# A nanobody against a PilZ domain protein

A tryptophan on a beta strand, flanked by arginine, methionine and leucine side chains, marks this site on a PilZ domain-containing protein from Pseudomonadota.

Target sequence: MPAAKVASYVRRQPRWECDVEVVVEDDCGRELMGRVANMSDGGFMAECEEKVRLGSIVEVRVPGRGRLRAEVRWVLGWRFGAMILSETPEG

Starting nanobody (VHH): QVQLQESGGGLVQPGGSLRLSCAASGSTVSTAFVGWYRQAPGKQREPVAISVSPTETDYAEPVKGRFTISRDNAQNKVYLQMNSLKPEDTAVYYCWLLQGWRAPDSWGQGTQVTVSS

A model of the two together, with the target as the first chain:
Amino acid sequence: MPAAKVASYVRRQPRWECDVEVVVEDDCGRELMGRVANMSDGGFMAECEEKVRLGSIVEVRVPGRGRLRAEVRWVLGWRFGAMILSETPEG
Amino acid sequence: QVQLQESGGGLVQPGGSLRLSCAASGSTVSTAFVGWYRQAPGKQREPVAISVSPTETDYAEPVKGRFTISRDNAQNKVYLQMNSLKPEDTAVYYCWLLQGWRAPDSWGQGTQVTVSS
């Protein structure tokens, strides 16, 4: 299982393009491997090893940033976009 | 209020093509997520194509290679070019727009596409 690499994400940018592995906890409590490709302070786009449910609340653990609680706003295949509802920083 | 108006649906033979158009008002297509969904009788509405930016699009597997979503930012329109149509593409097609992460989804009234031999 590859480790997450988050050099640019960890350092500075509230909004960035990256390819960082994350853990996605879906609305059933499953912990799924995912990958965030684009993130801003309002939302993000990601891929996940299982389909997430449209309209559901997921929690995403992002190395170097913390846990994001987000509402899934669109799903197509293995990709989804989600609105960030809240953020619990690391520490 | 965001309003979306679809056009371009109709009856077409298998293997034919149609171009759907969606005119948007009360919103700005260039900065929105846009897409097309479809609903066949007795089925749930399903996504067909989603464009998150001019360079980032995705398609449902059954339509990959046959359908192309595009934007006309100057006219504030979204298109769906549908080629090599099959009977299973028969559905009402809905334009979808999400102006921003926190905005409500906007939907058109739908346009019927019927592919019949």
């Amino acid at each position: 299982m590859p480790a997450a690499k988050v050099a640019s994400y960890v350092r500075r940018q509230p909004r960035w393009e990256c390819d960082v592995e994350v853990v996605v906890e879906d609305d059933c409590g499953r912990e799924l491997m995912g990958r965030v490709a684009n993130m801003s302070d309002g939302g993000f786009m990601a891929e996940c090893e299982e389909k997430v449910r449209l309209g559901s609340i997921v929690e995403v653990r992002v190395p170097g940033r913390g846990r994001l609680r987000a509402e899934v706003r669109w799903v197509l295949g293995w990709r989804f976009g989600a609105m960030i509802l809240s953020e619990t920083p690391e520490g | 209020q965001v309003q979306l108006q679809e056009s371009g649906g109709g009856l077409v033979q298998p293997g034919g093509s149609l171009r759907l158009s969606c005119a948007a008002s009360g919103s700005t297509v260039s900065t929105a997520f846009v897409g097309w969904y479809r609903q066949a009788p007795g089925k749930q509405r399903e996504p067909v194509a989603i464009s998150v930016s001019p360079t980032e699009t995705d398609y449902a597997e059954p339509v990959k290679g046959r359908f192309t979503i595009s934007r006309d930012n100057a006219q504030n329109k979204v298109y769906l070019q549908m080629n090599s149509l099959k009977p299973e593409d028969t559905a009402v097609y809905y334009c979808w727009l999400l102006q921003g992460w926190r905005a409500p989804d906007s939907w058109g009234q739908g346009t019927q596409v019927t592919v019949s031999s």

Every structure here is a prediction, and each effect on binding is computed from the modelled interface, not measured. Numbering is sequential along each chain, with no antibody scheme. Each mutant is built on and compared with the best design so far, called the reference.

## Aspartate 58 to phenylalanine

This CDR2 mutant outperforms the starting design in silico and becomes the reference. Asp58 lies against target Leu76 and forms a salt bridge with target Arg79. Phenylalanine gives up the charge pair but still touches Arg79 and reaches target Met45. Covering nonpolar surface probably repays the lost bridge.

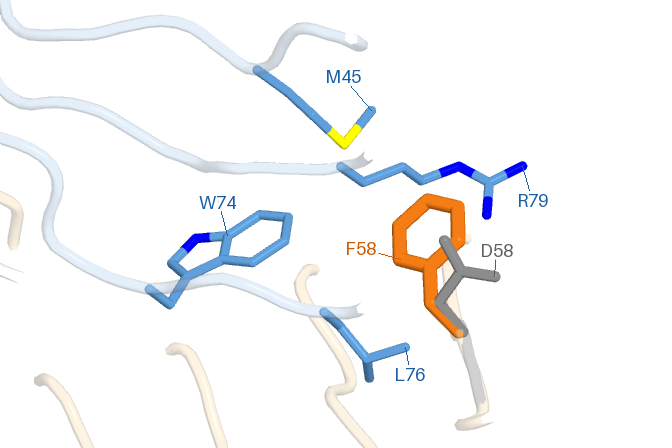
Aspartate 58 (gray, overlaid on the new pose) to phenylalanine (orange), with target Met45, Trp74, Leu76 and Arg79 in blue. Only one of the repeated predictions is pictured each time, with dashes for its possible hydrogen bonds; only those that persist from model to model count as bonds in the text.

## Phenylalanine 33 to threonine, tryptophan 101 to tyrosine

The double mutant is expected to be a stronger binder, and both mutations carry forward. In CDR1, Thr33 only grazes target Trp74, where phenylalanine rested. In CDR3, Tyr101 covers most of tryptophan's patch, including target Gly43, Gly81 and Met83, and adds a hydrogen bond to the target Phe44 backbone. Binder Asp105 loses its salt bridge with target Arg73. This comparison cannot credit either mutation alone.

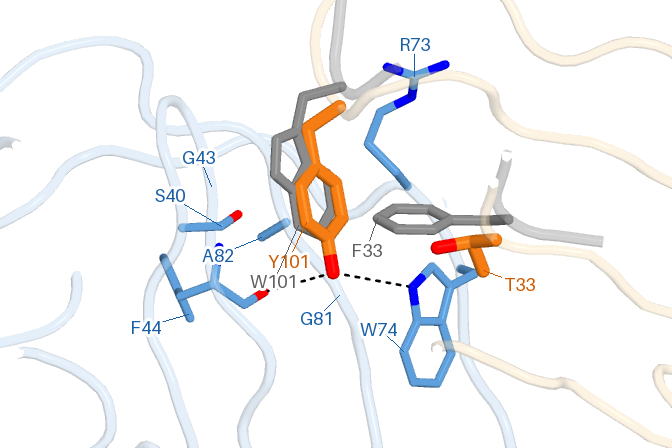
Tryptophan 101 to tyrosine and phenylalanine 33 to threonine, with target Phe44, Arg73 and Trp74.

## Leucine 98 to arginine, arginine 102 to tryptophan

In silico, this CDR3 pair underperforms badly. In the reference, Leu98 leans on target Arg73, while Arg102 touches target Met83 and bonds to the target Ile84 backbone. The mutant cannot be placed reliably, so repulsion between Arg98 and target Arg73 is only a possible cause.

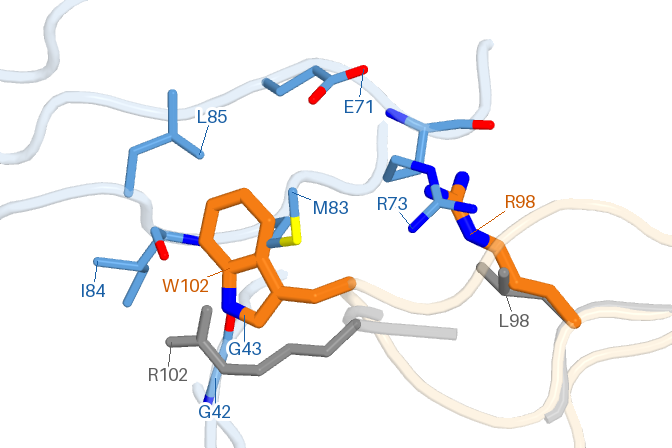
Leucine 98 to arginine and arginine 102 to tryptophan, overlaid on the reference pose beside target Arg73, Met83 and Ile84.

## Glutamate 56 to glutamine, alanine 103 to aspartate

Together these mutations outperform the reference in silico, and both are kept. In CDR2, Gln56 retains glutamate's hydrogen bond to target Asn38, adds one to the target Ala37 backbone and settles against target Glu17 and Met45. A neutral amide can donate hydrogen bonds and may suit acidic Glu17 better. Asp103 in CDR3 keeps alanine's backbone bond to target Arg73, while binder Tyr101 loses its bond to target Phe44. The new contacts cluster in CDR2, but neither mutation is tested alone.

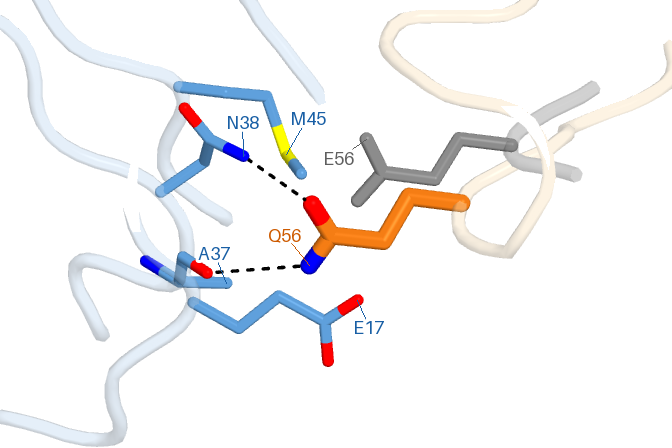
Glutamate 56 to glutamine, with target Glu17, Ala37, Asn38 and Met45.

## Tryptophan 96 to isoleucine

A much weaker binder is expected from this CDR3 mutation. Trp96 rests against target Trp74, and with isoleucine no dependable binding arrangement emerges. The smaller side chain presumably cannot replace the broad ring contact.

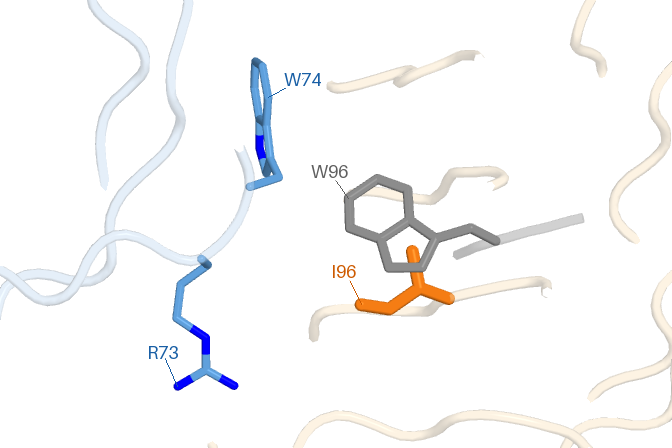
Tryptophan 96 to isoleucine, with target Arg73 and Trp74.

## Proline 104 to isoleucine

This CDR3 mutant roughly matches the reference in silico, so proline stays. Either residue only brushes target Arg73, which may explain the indifference.

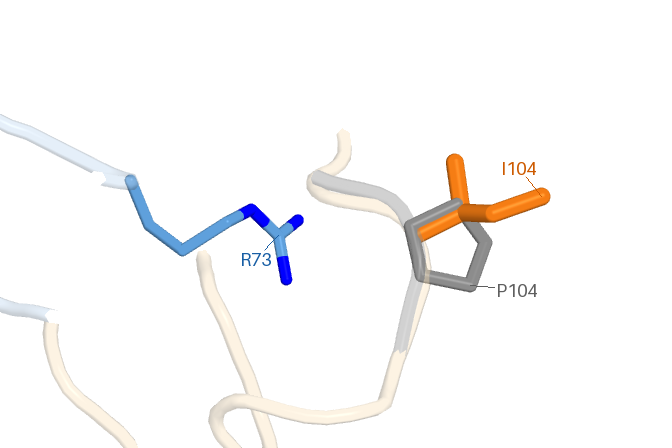
Proline 104 to isoleucine, with target Arg73.

## Phenylalanine 58 to tyrosine

Predicted binding is essentially unchanged, and Phe58 remains. Both rings lie against target Met45 and Arg79, so the hydroxyl seems tolerated without adding anything.

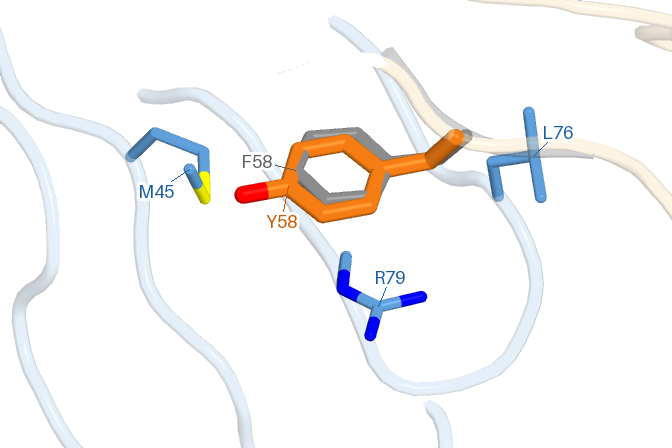
Phenylalanine 58 to tyrosine, with target Met45, Leu76 and Arg79.

## Tyrosine 101 to lysine, aspartate 103 to threonine

The mutant underperforms in silico by a wide margin. Lys101 touches only target Gly42, abandoning tyrosine's broad footprint, and both mutated positions lose their backbone bonds to target Arg73. The nanobody shifts, and its Arg102 leaves target Met83. A flexible, charged chain probably substitutes poorly for the ring, though Thr103 may share the blame.

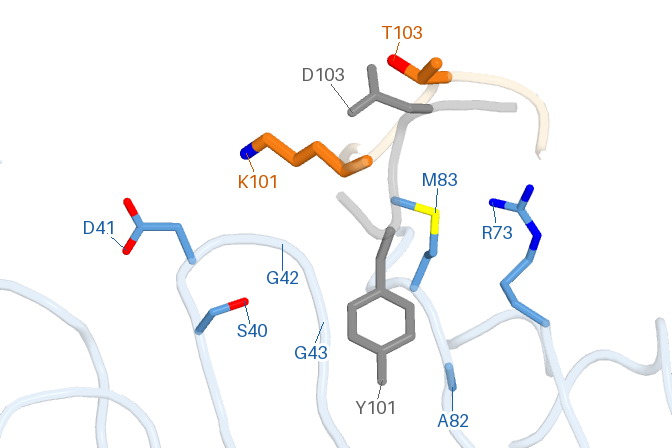
Tyrosine 101 to lysine and aspartate 103 to threonine, with target Gly42, Arg73 and Met83.

## Phenylalanine 58 to tyrosine, tyrosine 101 to tryptophan

This combination is expected to be a weaker binder. Tyr58 keeps phenylalanine's contacts and is neutral alone, which points to position 101. Tryptophan reaches further, to target Arg15, Ser40 and Gly42, but lacks the hydrogen bond that Tyr101 now makes to target Trp74. Binder Val52 also loses target Asn38 and Met45. The larger ring may gain local contacts at the expense of the overall fit.

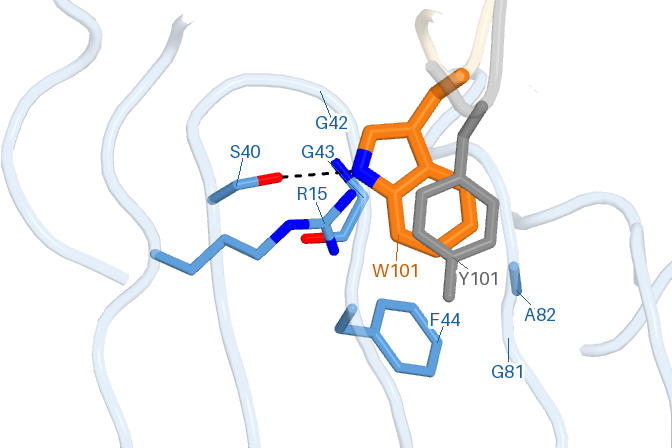
Tyrosine 101 to tryptophan, with target Arg15, Ser40, Gly42 and Phe44.

## Phenylalanine 58 to arginine

Arginine here underperforms severely in silico. It keeps the ring's contacts with target Met45 and Arg79 and gains a salt bridge with target Glu47, but brings positive charge close to target Arg35 and Arg79. Binder Lys64 also ends up near Arg79. Repulsion probably outweighs the new bridge.

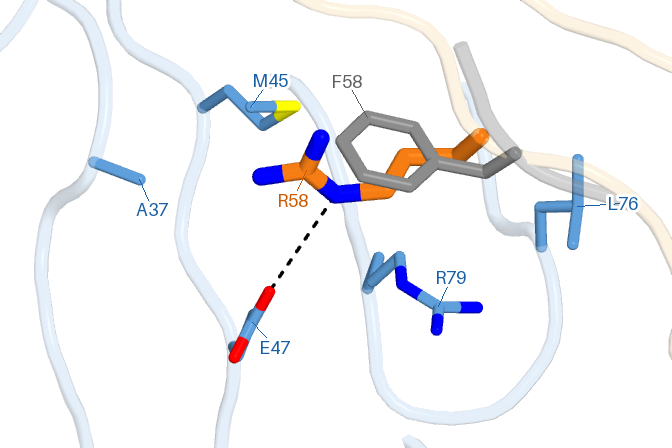
Phenylalanine 58 to arginine, with target Met45, Glu47 and Arg79.

## Valine 52 to threonine

Weaker binding is expected after this CDR2 mutation. Threonine keeps valine's backbone bond to target Arg15 and its contact with target Trp74, but loses target Asn38 and Met45. Binder Thr55 and Gln56 also let go of target Glu17. Valine and threonine are similar in shape, so polarity is the likely problem.

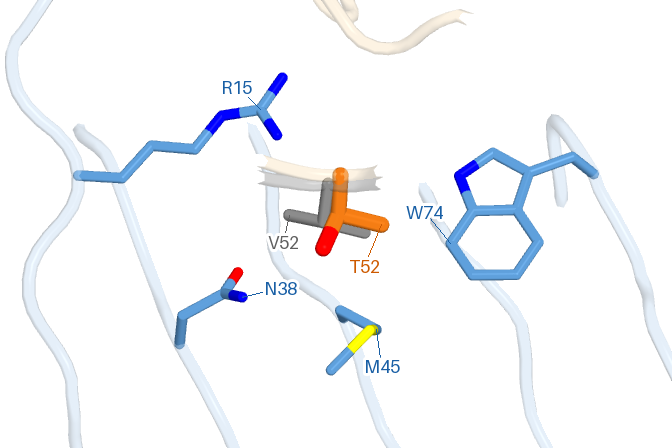
Valine 52 to threonine, with target Arg15, Asn38, Met45 and Trp74.

## Isoleucine 50 to tryptophan, phenylalanine 58 to methionine

This CDR2 pair greatly underperforms the reference in silico. Ile50 normally fits against target Trp74 and Leu76, with Phe58 on target Met45 and Arg79. The mutant gives no trustworthy complex, so crowding by tryptophan and loss of the ring at 58 both remain conjectures.

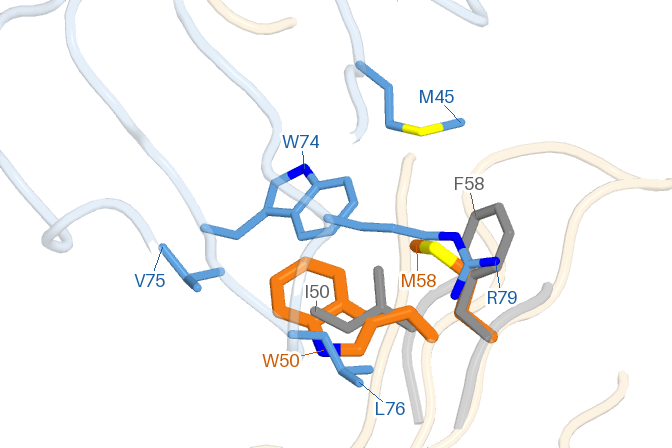
Isoleucine 50 to tryptophan and phenylalanine 58 to methionine, overlaid on the reference pose beside target Met45, Trp74 and Leu76.

## Tyrosine 101 to tryptophan, arginine 102 to glycine

The expected result is a weaker binder. Trp101 again spreads further than tyrosine but misses the hydrogen bond to target Trp74. Glycine, having no side chain, gives up arginine's bond to the target Ile84 backbone and scarcely reaches target Met83. Either loss could contribute.

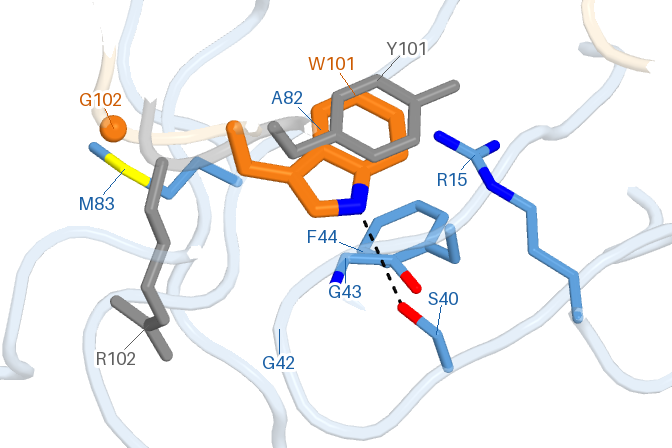
Tyrosine 101 to tryptophan and arginine 102 to glycine, with target Ser40, Gly42, Phe44 and Met83.

## Leucine 98 to valine, proline 104 to serine

With these CDR3 mutations, the nanobody underperforms heavily in silico. The shorter Val98 loses leucine's contact with target Arg73 and merely skims target Arg15, while Ser104 loses proline's faint touch on Arg73. Since position 104 tolerates isoleucine, suspicion falls on valine, although serine could also loosen the loop.

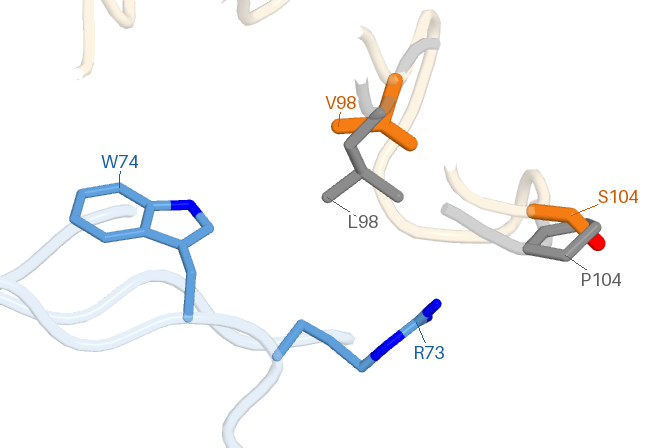
Leucine 98 to valine and proline 104 to serine, with target Arg73 and Trp74.

## Isoleucine 50 to tryptophan, phenylalanine 58 to lysine

This mutant is expected to be a far weaker binder. Its placement is too uncertain for contacts to explain why. Tryptophan may overfill isoleucine's space beside target Trp74 and Leu76, and lysine would replace a ring with positive charge near target Arg79.

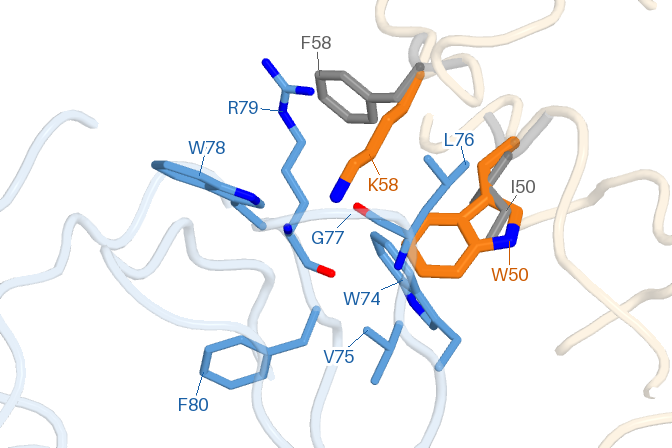
Isoleucine 50 to tryptophan and phenylalanine 58 to lysine, overlaid on the reference pose beside target Trp74, Leu76 and Arg79.

## Tyrosine 101 to serine, aspartate 105 to asparagine

The pair underperforms in silico. Ser101 keeps the backbone bond to target Arg73 and the contact with target Met83, but leaves the rest of tyrosine's patch. Asn105, also in CDR3, forms a hydrogen bond to Arg73, which aspartate hardly reaches. That apparently does not make up for the missing ring.

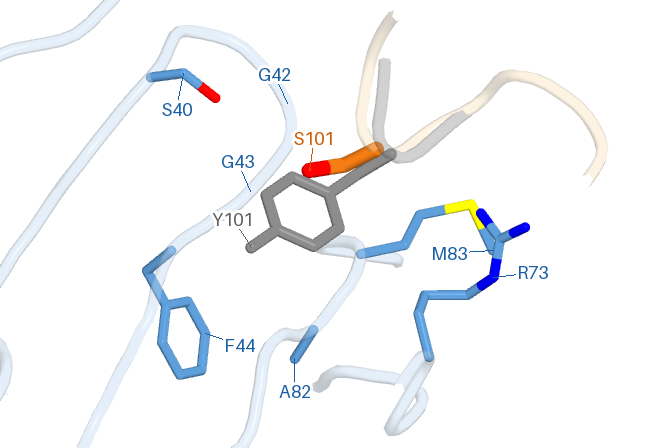
Tyrosine 101 to serine, with target Gly43, Phe44, Arg73 and Met83.

## The final design

The best design is the fourth mutant, which differs from the start by Thr33, Gln56, Phe58, Tyr101 and Asp103. It far outperforms the starting nanobody in silico, and its interface is predicted with confidence.

Final sequence: QVQLQESGGGLVQPGGSLRLSCAASGSTVSTATVGWYRQAPGKQREPVAISVSPTQTFYAEPVKGRFTISRDNAQNKVYLQMNSLKPEDTAVYYCWLLQGYRDPDSWGQGTQVTVSS

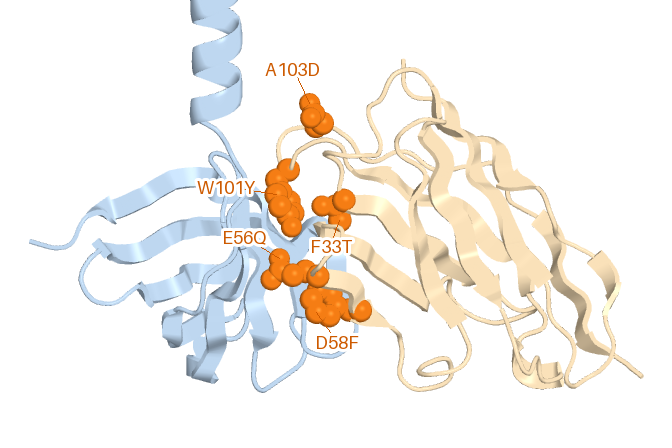
The final complex, with the target pale blue, the binder pale orange and side chains that differ from the start as orange spheres.

## What this target wants from a binder

Around target Trp74, the predictions favor nonpolar side chains of the right size: binder Ile50, Val52 and Trp96. On target Met45 and Arg79 they favor a neutral aromatic ring at binder position 58, with Gln56 supplying hydrogen bonds nearby.

In CDR3, they favor Tyr101 across target Gly43, Phe44 and Gly81 to Met83, with Arg102 reaching the target Ile84 backbone. Target Arg73 is held by binder Leu98 and by backbone bonds from positions 101 and 103. These preferences rest on paired mutations and are less certain.

The predictions argue against positive charge at binder position 58, polarity at 52 and a smaller side chain at 96. More tentatively, they discourage extra bulk at 50, a shorter or charged residue at 98, and replacing Tyr101 or Arg102.